Mutating a nanobody against a Mortierellaceae glutaredoxin domain-containing protein

Target sequence: MIDTNRIMVFSKTYCPYSAGAKKLLKSYTNDFKVLEVDLEEDGDNIKKVLTRITNGHSTYPSIFFNGESIGGKDKLQAMEDRAELKSRLESLGVSMVQ

Starting nanobody, numbered sequentially along the chain: QVKLEESGGGLVQAGRSLRLSCAASEHTLSILLLGWFRQAPGKERESVAVIGWFFGDTSYADSVKGRFTISRDNAKKTLYLQMNSLKPEDTAVYYCAARLFGRGRFDSWGQGTQVTVSS

Modelled complex:
């Protein structure tokens, strides 16, 4: 089975929470994809779809592990604060930096 | 639900090329991955190539690397498979498939298109 796009971050270039999420992920792995929604022609439609598939998460960042929503920066930080983020990323099979 | 429709299959001589298309409609922004799969007679269905909908990053089965190219055109909502240097062992029914966000597998499938490579 071919597998790709294991970590996806929907982001805005000017959003500090989006920057914080990318920074936290990068401390563990470079193997994640970022879409800067503010730079996309379809950005408004992307927001509508993200809100629907996450059952209401309409803010940025919007983070997906293996296609499943984990929420935003606060949820990512909570995993880190519980010492669970590293192992969660390892379970995705991404290349780790530490 | 994403609707998928393949086209471009047919009979082709070994060493020649063929291009498959797959039209996607409805809910295309819910797509995580698109892929081409194939099933030869008496064999299990196998993945051939996969592409990420948003980023266009690709992955290929070893048996087709360097010969096949997957691509997509988000504006036309179309997936392509360019198949070069075809061999008789590439003979199969080719399926377009999608894996949506929140799903653990490819679960949206086209009807399939037959590709037959003669020697």
């Amino acid at each position: 089975m071919i597998d790709t796009n294991r970590i996806m971050v929907f982001s805005k270039t000017y959003c500090p929470y989006s920057a914080g999420a990318k920074k936290l992920l990068k401390s563990y792995t470079n193997d994640f994809k970022v879409l800067e929604v503010d730079l996309e022609e379809d950005g408004d439609n992307i927001k509508k779809v993200l809100t629907r598939i996450t059952n209401g998460h309409s803010t940025y960042p919007s983070i997906f592990f293996n296609g499943e929503s984990i929420g935003g920066k606060d949820k990512l930080q909570a995993m880190e604060d519980r010492a669970e983020l590293k192992s969660r990323l390892e379970s995705l099979g991404v290349s780790m930096v530490q | 639900q994403v609707k998928l429709e393949e086209s471009g299959g047919g009979l082709v001589q070994a060493g020649r090329s063929l291009r498959l298309s797959c039209a996607a409609s409805e809910h295309t922004l819910s797509i995580l991955l698109l892929g081409w799969f194939r099933q030869a007679p008496g064999k299990e269905r196998e993945s051939v190539a996969v592409i990420g909908w948003f980023f266009g990053d690709t992955s290929y089965a070893d048996s087709v690397k360097g010969r096949f190219t997957i691509s997509r055109d988000n504006a036309k909502k179309t997936l392509y498979l360019q198949m070069n240097s075809l061999k008789p062992e590439d003979t199969a029914v080719y399926y377009c498939a999608a894996r949506l966000f929140g799903r653990g597998r490819f679960d949206s499938w086209g009807q399939g298109t037959q590709v037959t490579v003669s020697s």

All structures and effects here are computed, and none has been confirmed by experiment.

The first step is R99→S in CDR3, where the arginine hydrogen-bonds to the backbone of target N66. Introducing it is predicted to lower binding, and the starting design remains the reference. The variant cannot be placed reliably on the target. Serine is probably too short to reach the loop that the long arginine side chain holds.

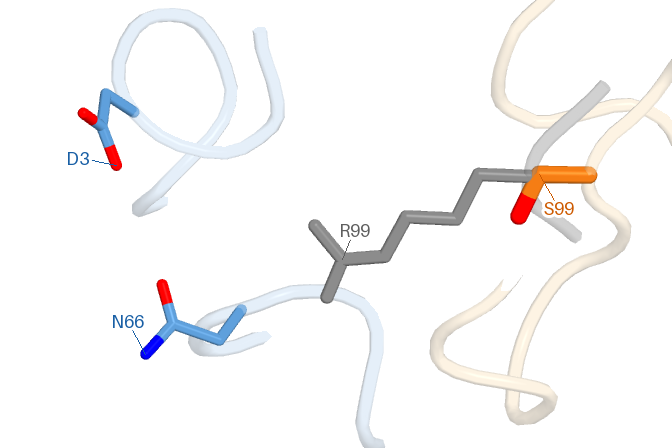
R99→S beside target D3 and N66, with the old side chain in gray, the new one in orange and target residues in blue. In every panel, a dashed line is a polar contact in that particular model; the description keeps to bonds found in a majority of the models.

H27→Y changes a CDR1 histidine that only grazes target R52. Next to the reference, the variant is predicted to bind about equally well, and it is not kept. Tyrosine brushes R52 just as lightly, which suggests that neither ring contributes much at this edge of the site.

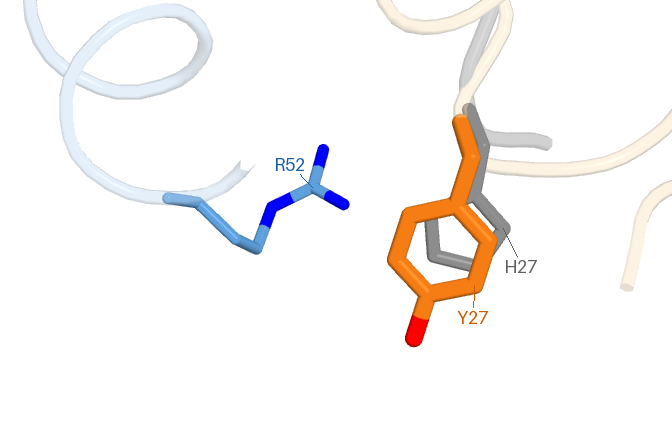
H27→Y with target R52.

F55→Q replaces a CDR2 phenylalanine that lies against M8, K33, V34 and L35 on the target's strands. The mutation severely compromises predicted affinity and is dropped. No dependable binding arrangement emerges. A flexible, polar amide is likely a poor substitute for a flat ring over this largely nonpolar surface.

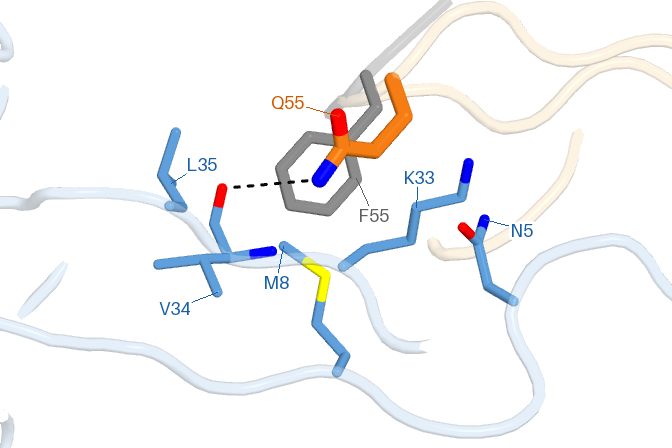
F55→Q with target N5, M8, K33, V34 and L35.

L32→A shortens a CDR1 leucine in faint contact with target N5, M8 and G67. The model suggests that this leaves affinity far lower than before, so leucine stays. The variant's position on the target is uncertain. Such light contacts hardly explain the loss; perhaps a side chain larger than a methyl group is needed to fill space or support the loop.

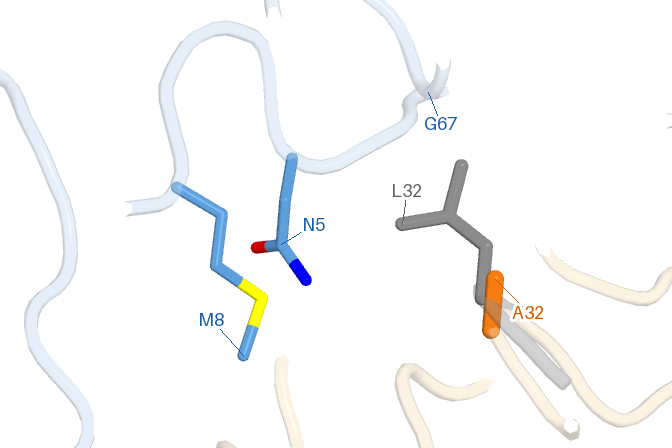
L32→A with target N5, M8 and G67.

F101→L alters the CDR3 residue nestled among target M8, F10, I53, F64 and G67. Introducing it should leave predicted binding about intact, and the reference is unchanged. Leucine still meets F10, I53 and F64 but gives up M8 and G67. Elsewhere, binder L32 settles against target N5, while binder L29 loses target V49 and binder D57 loses its hydrogen bond to N5. A bulky aliphatic group seems to serve this hydrophobic patch about as well as a ring.

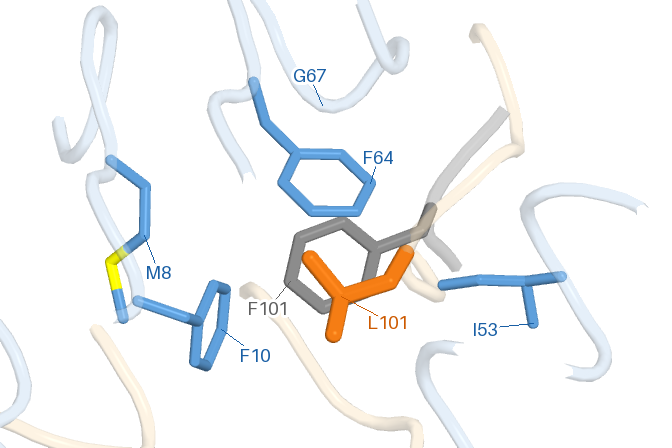
F101→L with target M8, F10, I53, F64 and G67.

F101→T puts threonine in place of the same phenylalanine, among the same neighbors. Against the reference, this variant is expected to bind far worse, and it is discarded. The model finds no convincing way to dock it. Taken with the leucine result, this suggests that the patch needs nonpolar bulk, which a short side chain bearing a hydroxyl cannot supply.

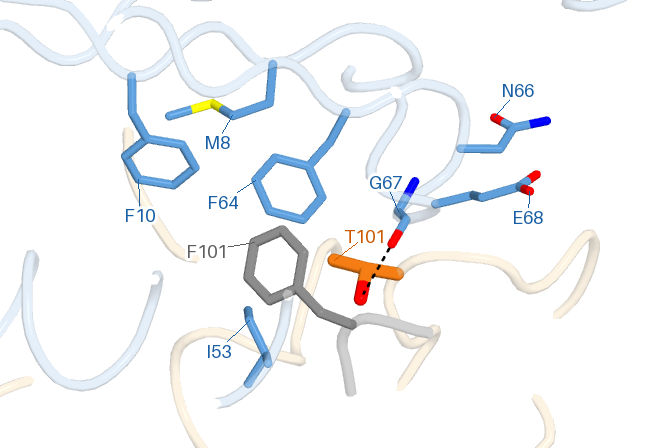
F101→T with target M8, F10, I53, F64 and the N66 to E68 stretch.

S30→E changes a CDR1 serine that hydrogen-bonds to R52 on a target helix. The mutation boosts predicted affinity, and the variant becomes the reference. Glutamate forms a salt bridge with R52. The gain plausibly comes from replacing a neutral hydroxyl with a negative charge that complements the arginine.

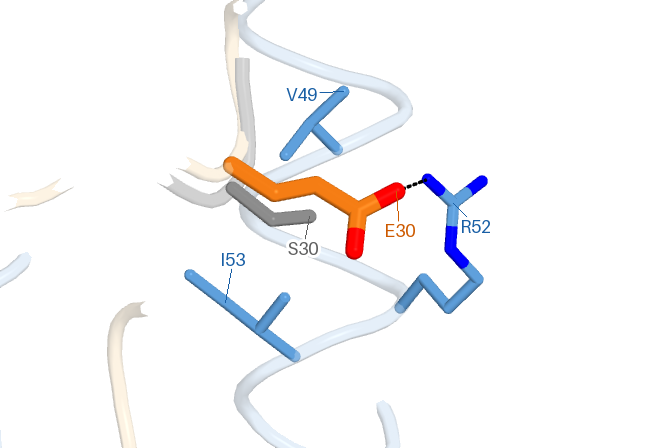
S30→E with target V49, R52 and I53.

With E30 in place, T28→M changes a CDR1 threonine that has no consistent contact with the target. The model puts affinity about where it was, and threonine is retained. Methionine finds no lasting partner either, so its extra length probably goes unused.

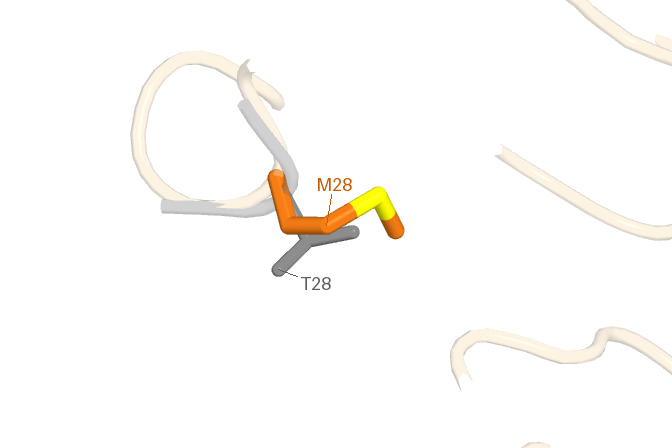
T28→M, with no target residue close enough to be drawn.

F55→Q comes up again, now alongside E30, removing the ring that covers target M8, K33, V34 and L35. Introducing it is predicted to lower binding sharply, and it is rejected. Once more the complex cannot be modelled with confidence. The salt bridge at position 30 apparently cannot make up for lost packing on the strands.

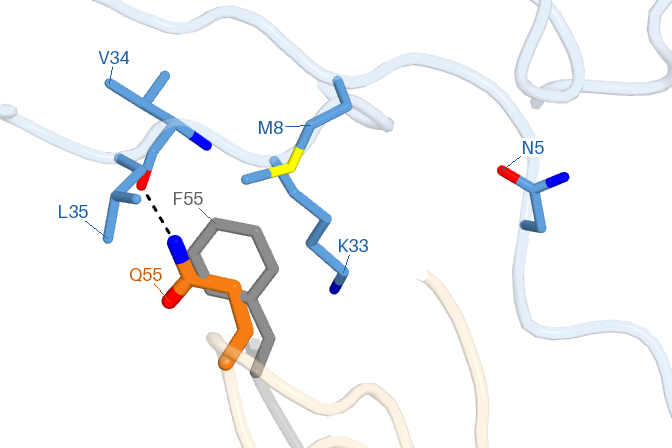
F55→Q in the E30 background, with target N5, M8, K33, V34 and L35.

G52→L adds a side chain to a CDR2 glycine that sits just within reach of target T4 and N5. Compared with the reference, the variant is predicted to bind worse, so glycine stays. Leucine presses against N5 and M8, binder E30 gains packing with target R52, and binder D57 forms a salt bridge with target K33. However, binder F54 leaves target F10, and binder R99 loses its hydrogen bonds to target N66. The added bulk may shift the nanobody enough to cost more than it brings.

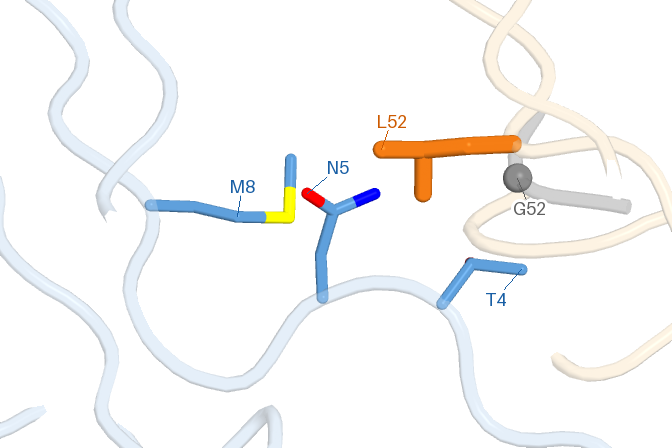
G52→L with target T4, N5 and M8.

F106→L changes a CDR3 phenylalanine that skims target I2. The mutation compromises computed affinity and is not carried forward. Leucine makes no regular contact with the target, and a hydrogen bond from binder R99 to target N66 disappears. The ring may matter less for touching I2 than for holding CDR3 in shape.

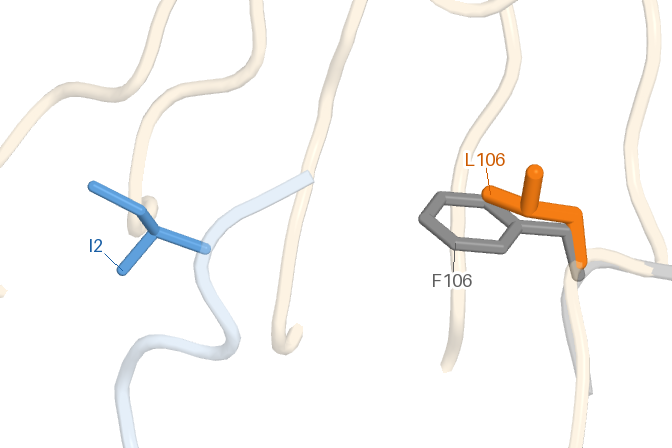
F106→L with target I2.

L33→K replaces a CDR1 leucine resting against T4 in the target's N-terminal loop. The model suggests that affinity ends up lower than before, and the reference stands. Lysine keeps the contact with T4 and adds a hydrogen bond to its backbone. That bond may not repay the cost of partly burying a charge where a nonpolar side chain sat.

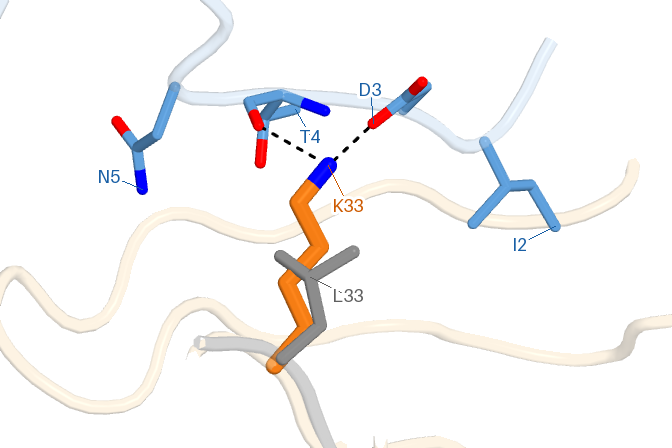
L33→K with target I2, D3, T4 and N5.

S59→N changes a CDR2 serine that, in the current reference, only lightly meets target I2 and T4. Introducing it is expected to leave binding essentially intact, and it is not adopted. Asparagine leans on I2 and hydrogen-bonds to the backbone of target D3, while binder D57 gains packing with T4. These additions bring no clear benefit, perhaps because bonds at an exposed rim merely replace bonds to water.

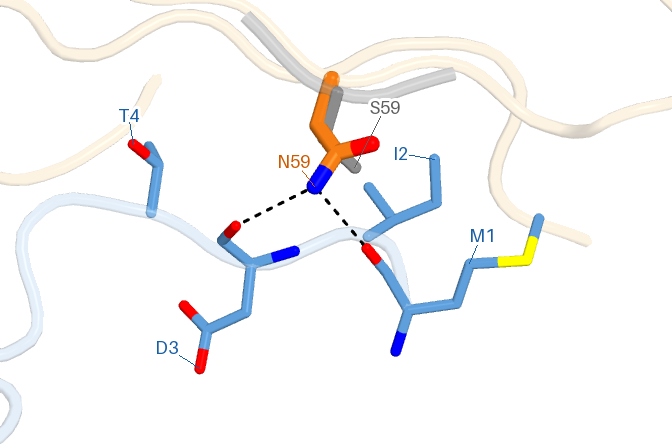
S59→N with target M1, I2, D3 and T4.

L32→N returns to the CDR1 leucine, which now rests against target G67. Next to the reference, the variant is predicted to bind better, and it takes over as the reference, carrying E30 and N32. Asparagine hydrogen-bonds to target N5. Binder E30 also gains contact with target V49, binder V50 with target D3, and binder D57 bonds to the N5 backbone. In exchange, binder L29 loses V49, binder F54 loses target F10, and binder R99 loses its bond to the target N66 backbone. Unlike alanine, asparagine keeps much of leucine's size, and its amide may better suit the polar neighbor N5.

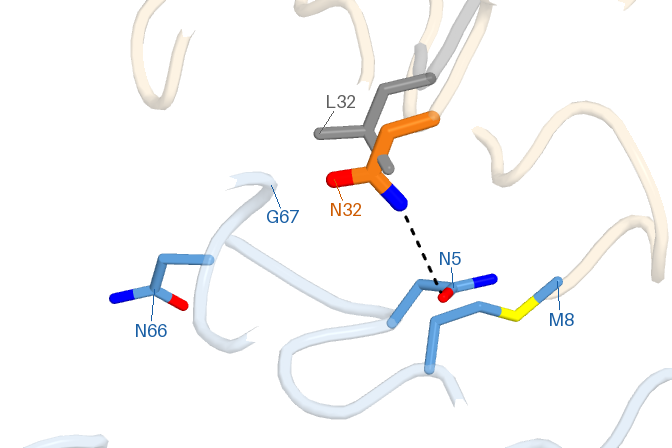
L32→N with target N5, M8, N66 and G67.

F54→Y adds a hydroxyl to a CDR2 ring that lies against target M8 and L35. The mutation raises predicted affinity and joins E30 and N32 in the reference. Tyrosine keeps the same partners. Binder L29 regains target V49 and binder D57 fits against target T4, while binder N32 loses its hydrogen bond to target N5. The hydroxyl has no evident partner, so the contacts do not clearly explain the gain. It also appears that the design can do well without the N32 bond.

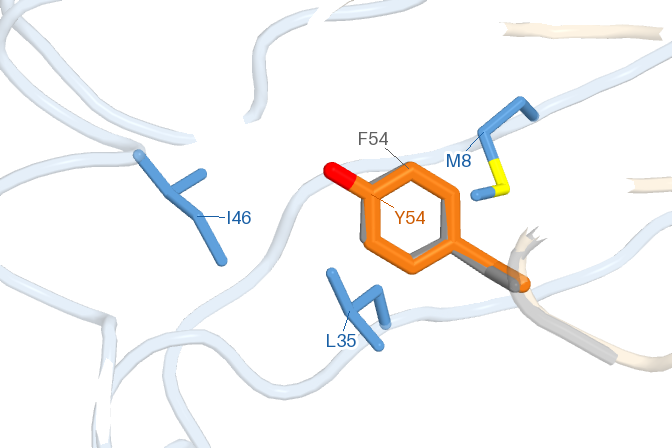
F54→Y with target M8, L35 and I46.

G104→P changes a CDR3 glycine that passes lightly over target N66, G67 and E68. The model suggests that this leaves affinity much lower than before, and it is set aside. Proline has no stable contact with the target. Binder R99 loses its packing with N66 and binder E30 with target I53, although binder L29 picks up target D42. Proline's restricted backbone probably prevents a loop shape that glycine allows.

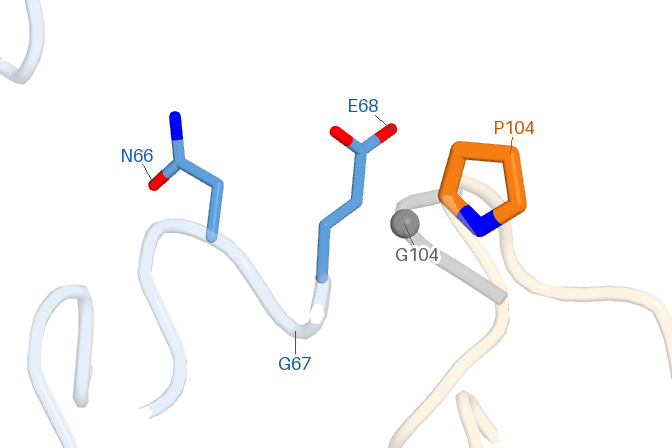
G104→P with target N66, G67 and E68.

G52→N places a polar side chain on the CDR2 glycine that just reaches target T4 and N5. Introducing it is predicted to lower binding, and the reference holds. Asparagine lies against N5 and hydrogen-bonds to it. Binder D57 gains contact with N5 and a salt bridge to target K33, and binder F101 gains target I53, but both D57 and binder L33 lose their hold on T4. Since leucine also scores as a loss here, the likely problem is having a side chain of this size, whether polar or not.

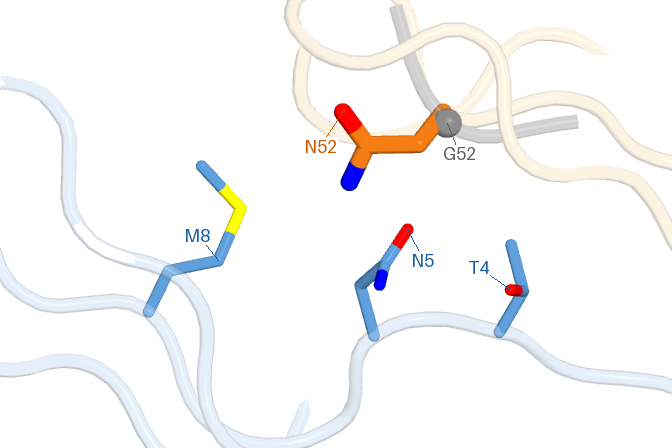
G52→N with target T4, N5 and M8.

The best design overall carries S30→E, L32→N and F54→Y. It is predicted to bind far better than the starting nanobody, and its interface is modelled with confidence.

Final sequence: QVKLEESGGGLVQAGRSLRLSCAASEHTLEINLLGWFRQAPGKERESVAVIGWYFGDTSYADSVKGRFTISRDNAKKTLYLQMNSLKPEDTAVYYCAARLFGRGRFDSWGQGTQVTVSS

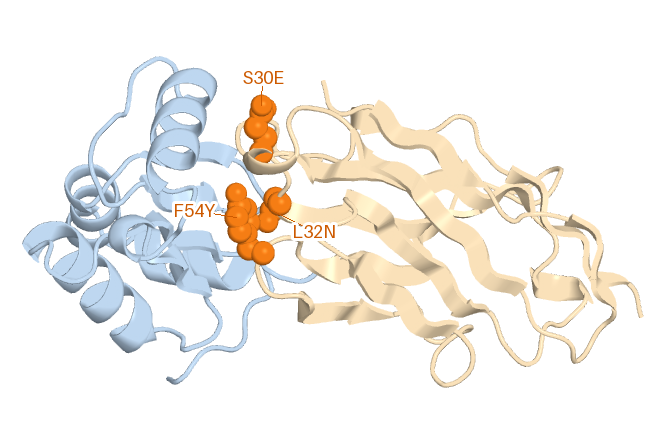
The whole final complex, with the target in pale blue, the nanobody in pale orange and the side chains that differ from the start as orange spheres.

For this target, the predictions favor large, mostly nonpolar side chains over the strands. Binder F55 covers target M8, K33, V34 and L35, and position 54 meets M8 and L35, with tyrosine preferred to phenylalanine. Position 101 needs hydrophobic bulk against target M8, F10 and F64, and either phenylalanine or leucine serves. Along the target helix, binder L29 rests on N45, I46 and V49, and an acidic residue at position 30 pairs with R52.

Around the loops, the predictions favor keeping the long, basic binder R99, which in the final design forms a salt bridge with target D3 and lies against N66. They prefer asparagine at 32, leucine at 33 and phenylalanine at 106. Binder D57 hydrogen-bonds to target T4 and N5, binder G102 pairs backbone to backbone with target G67, and binder S47 and V50 meet target I2, though none of these binder residues is varied.

The modelled results argue against glutamine at 55, threonine at 101, serine at 99, alanine at 32 and lysine at 33, and for leaving the glycines at 52 and 104 alone. The substitutions tried at 27, 28 and 59 make little difference. An added contact is not enough to improve predicted binding, especially when it displaces others.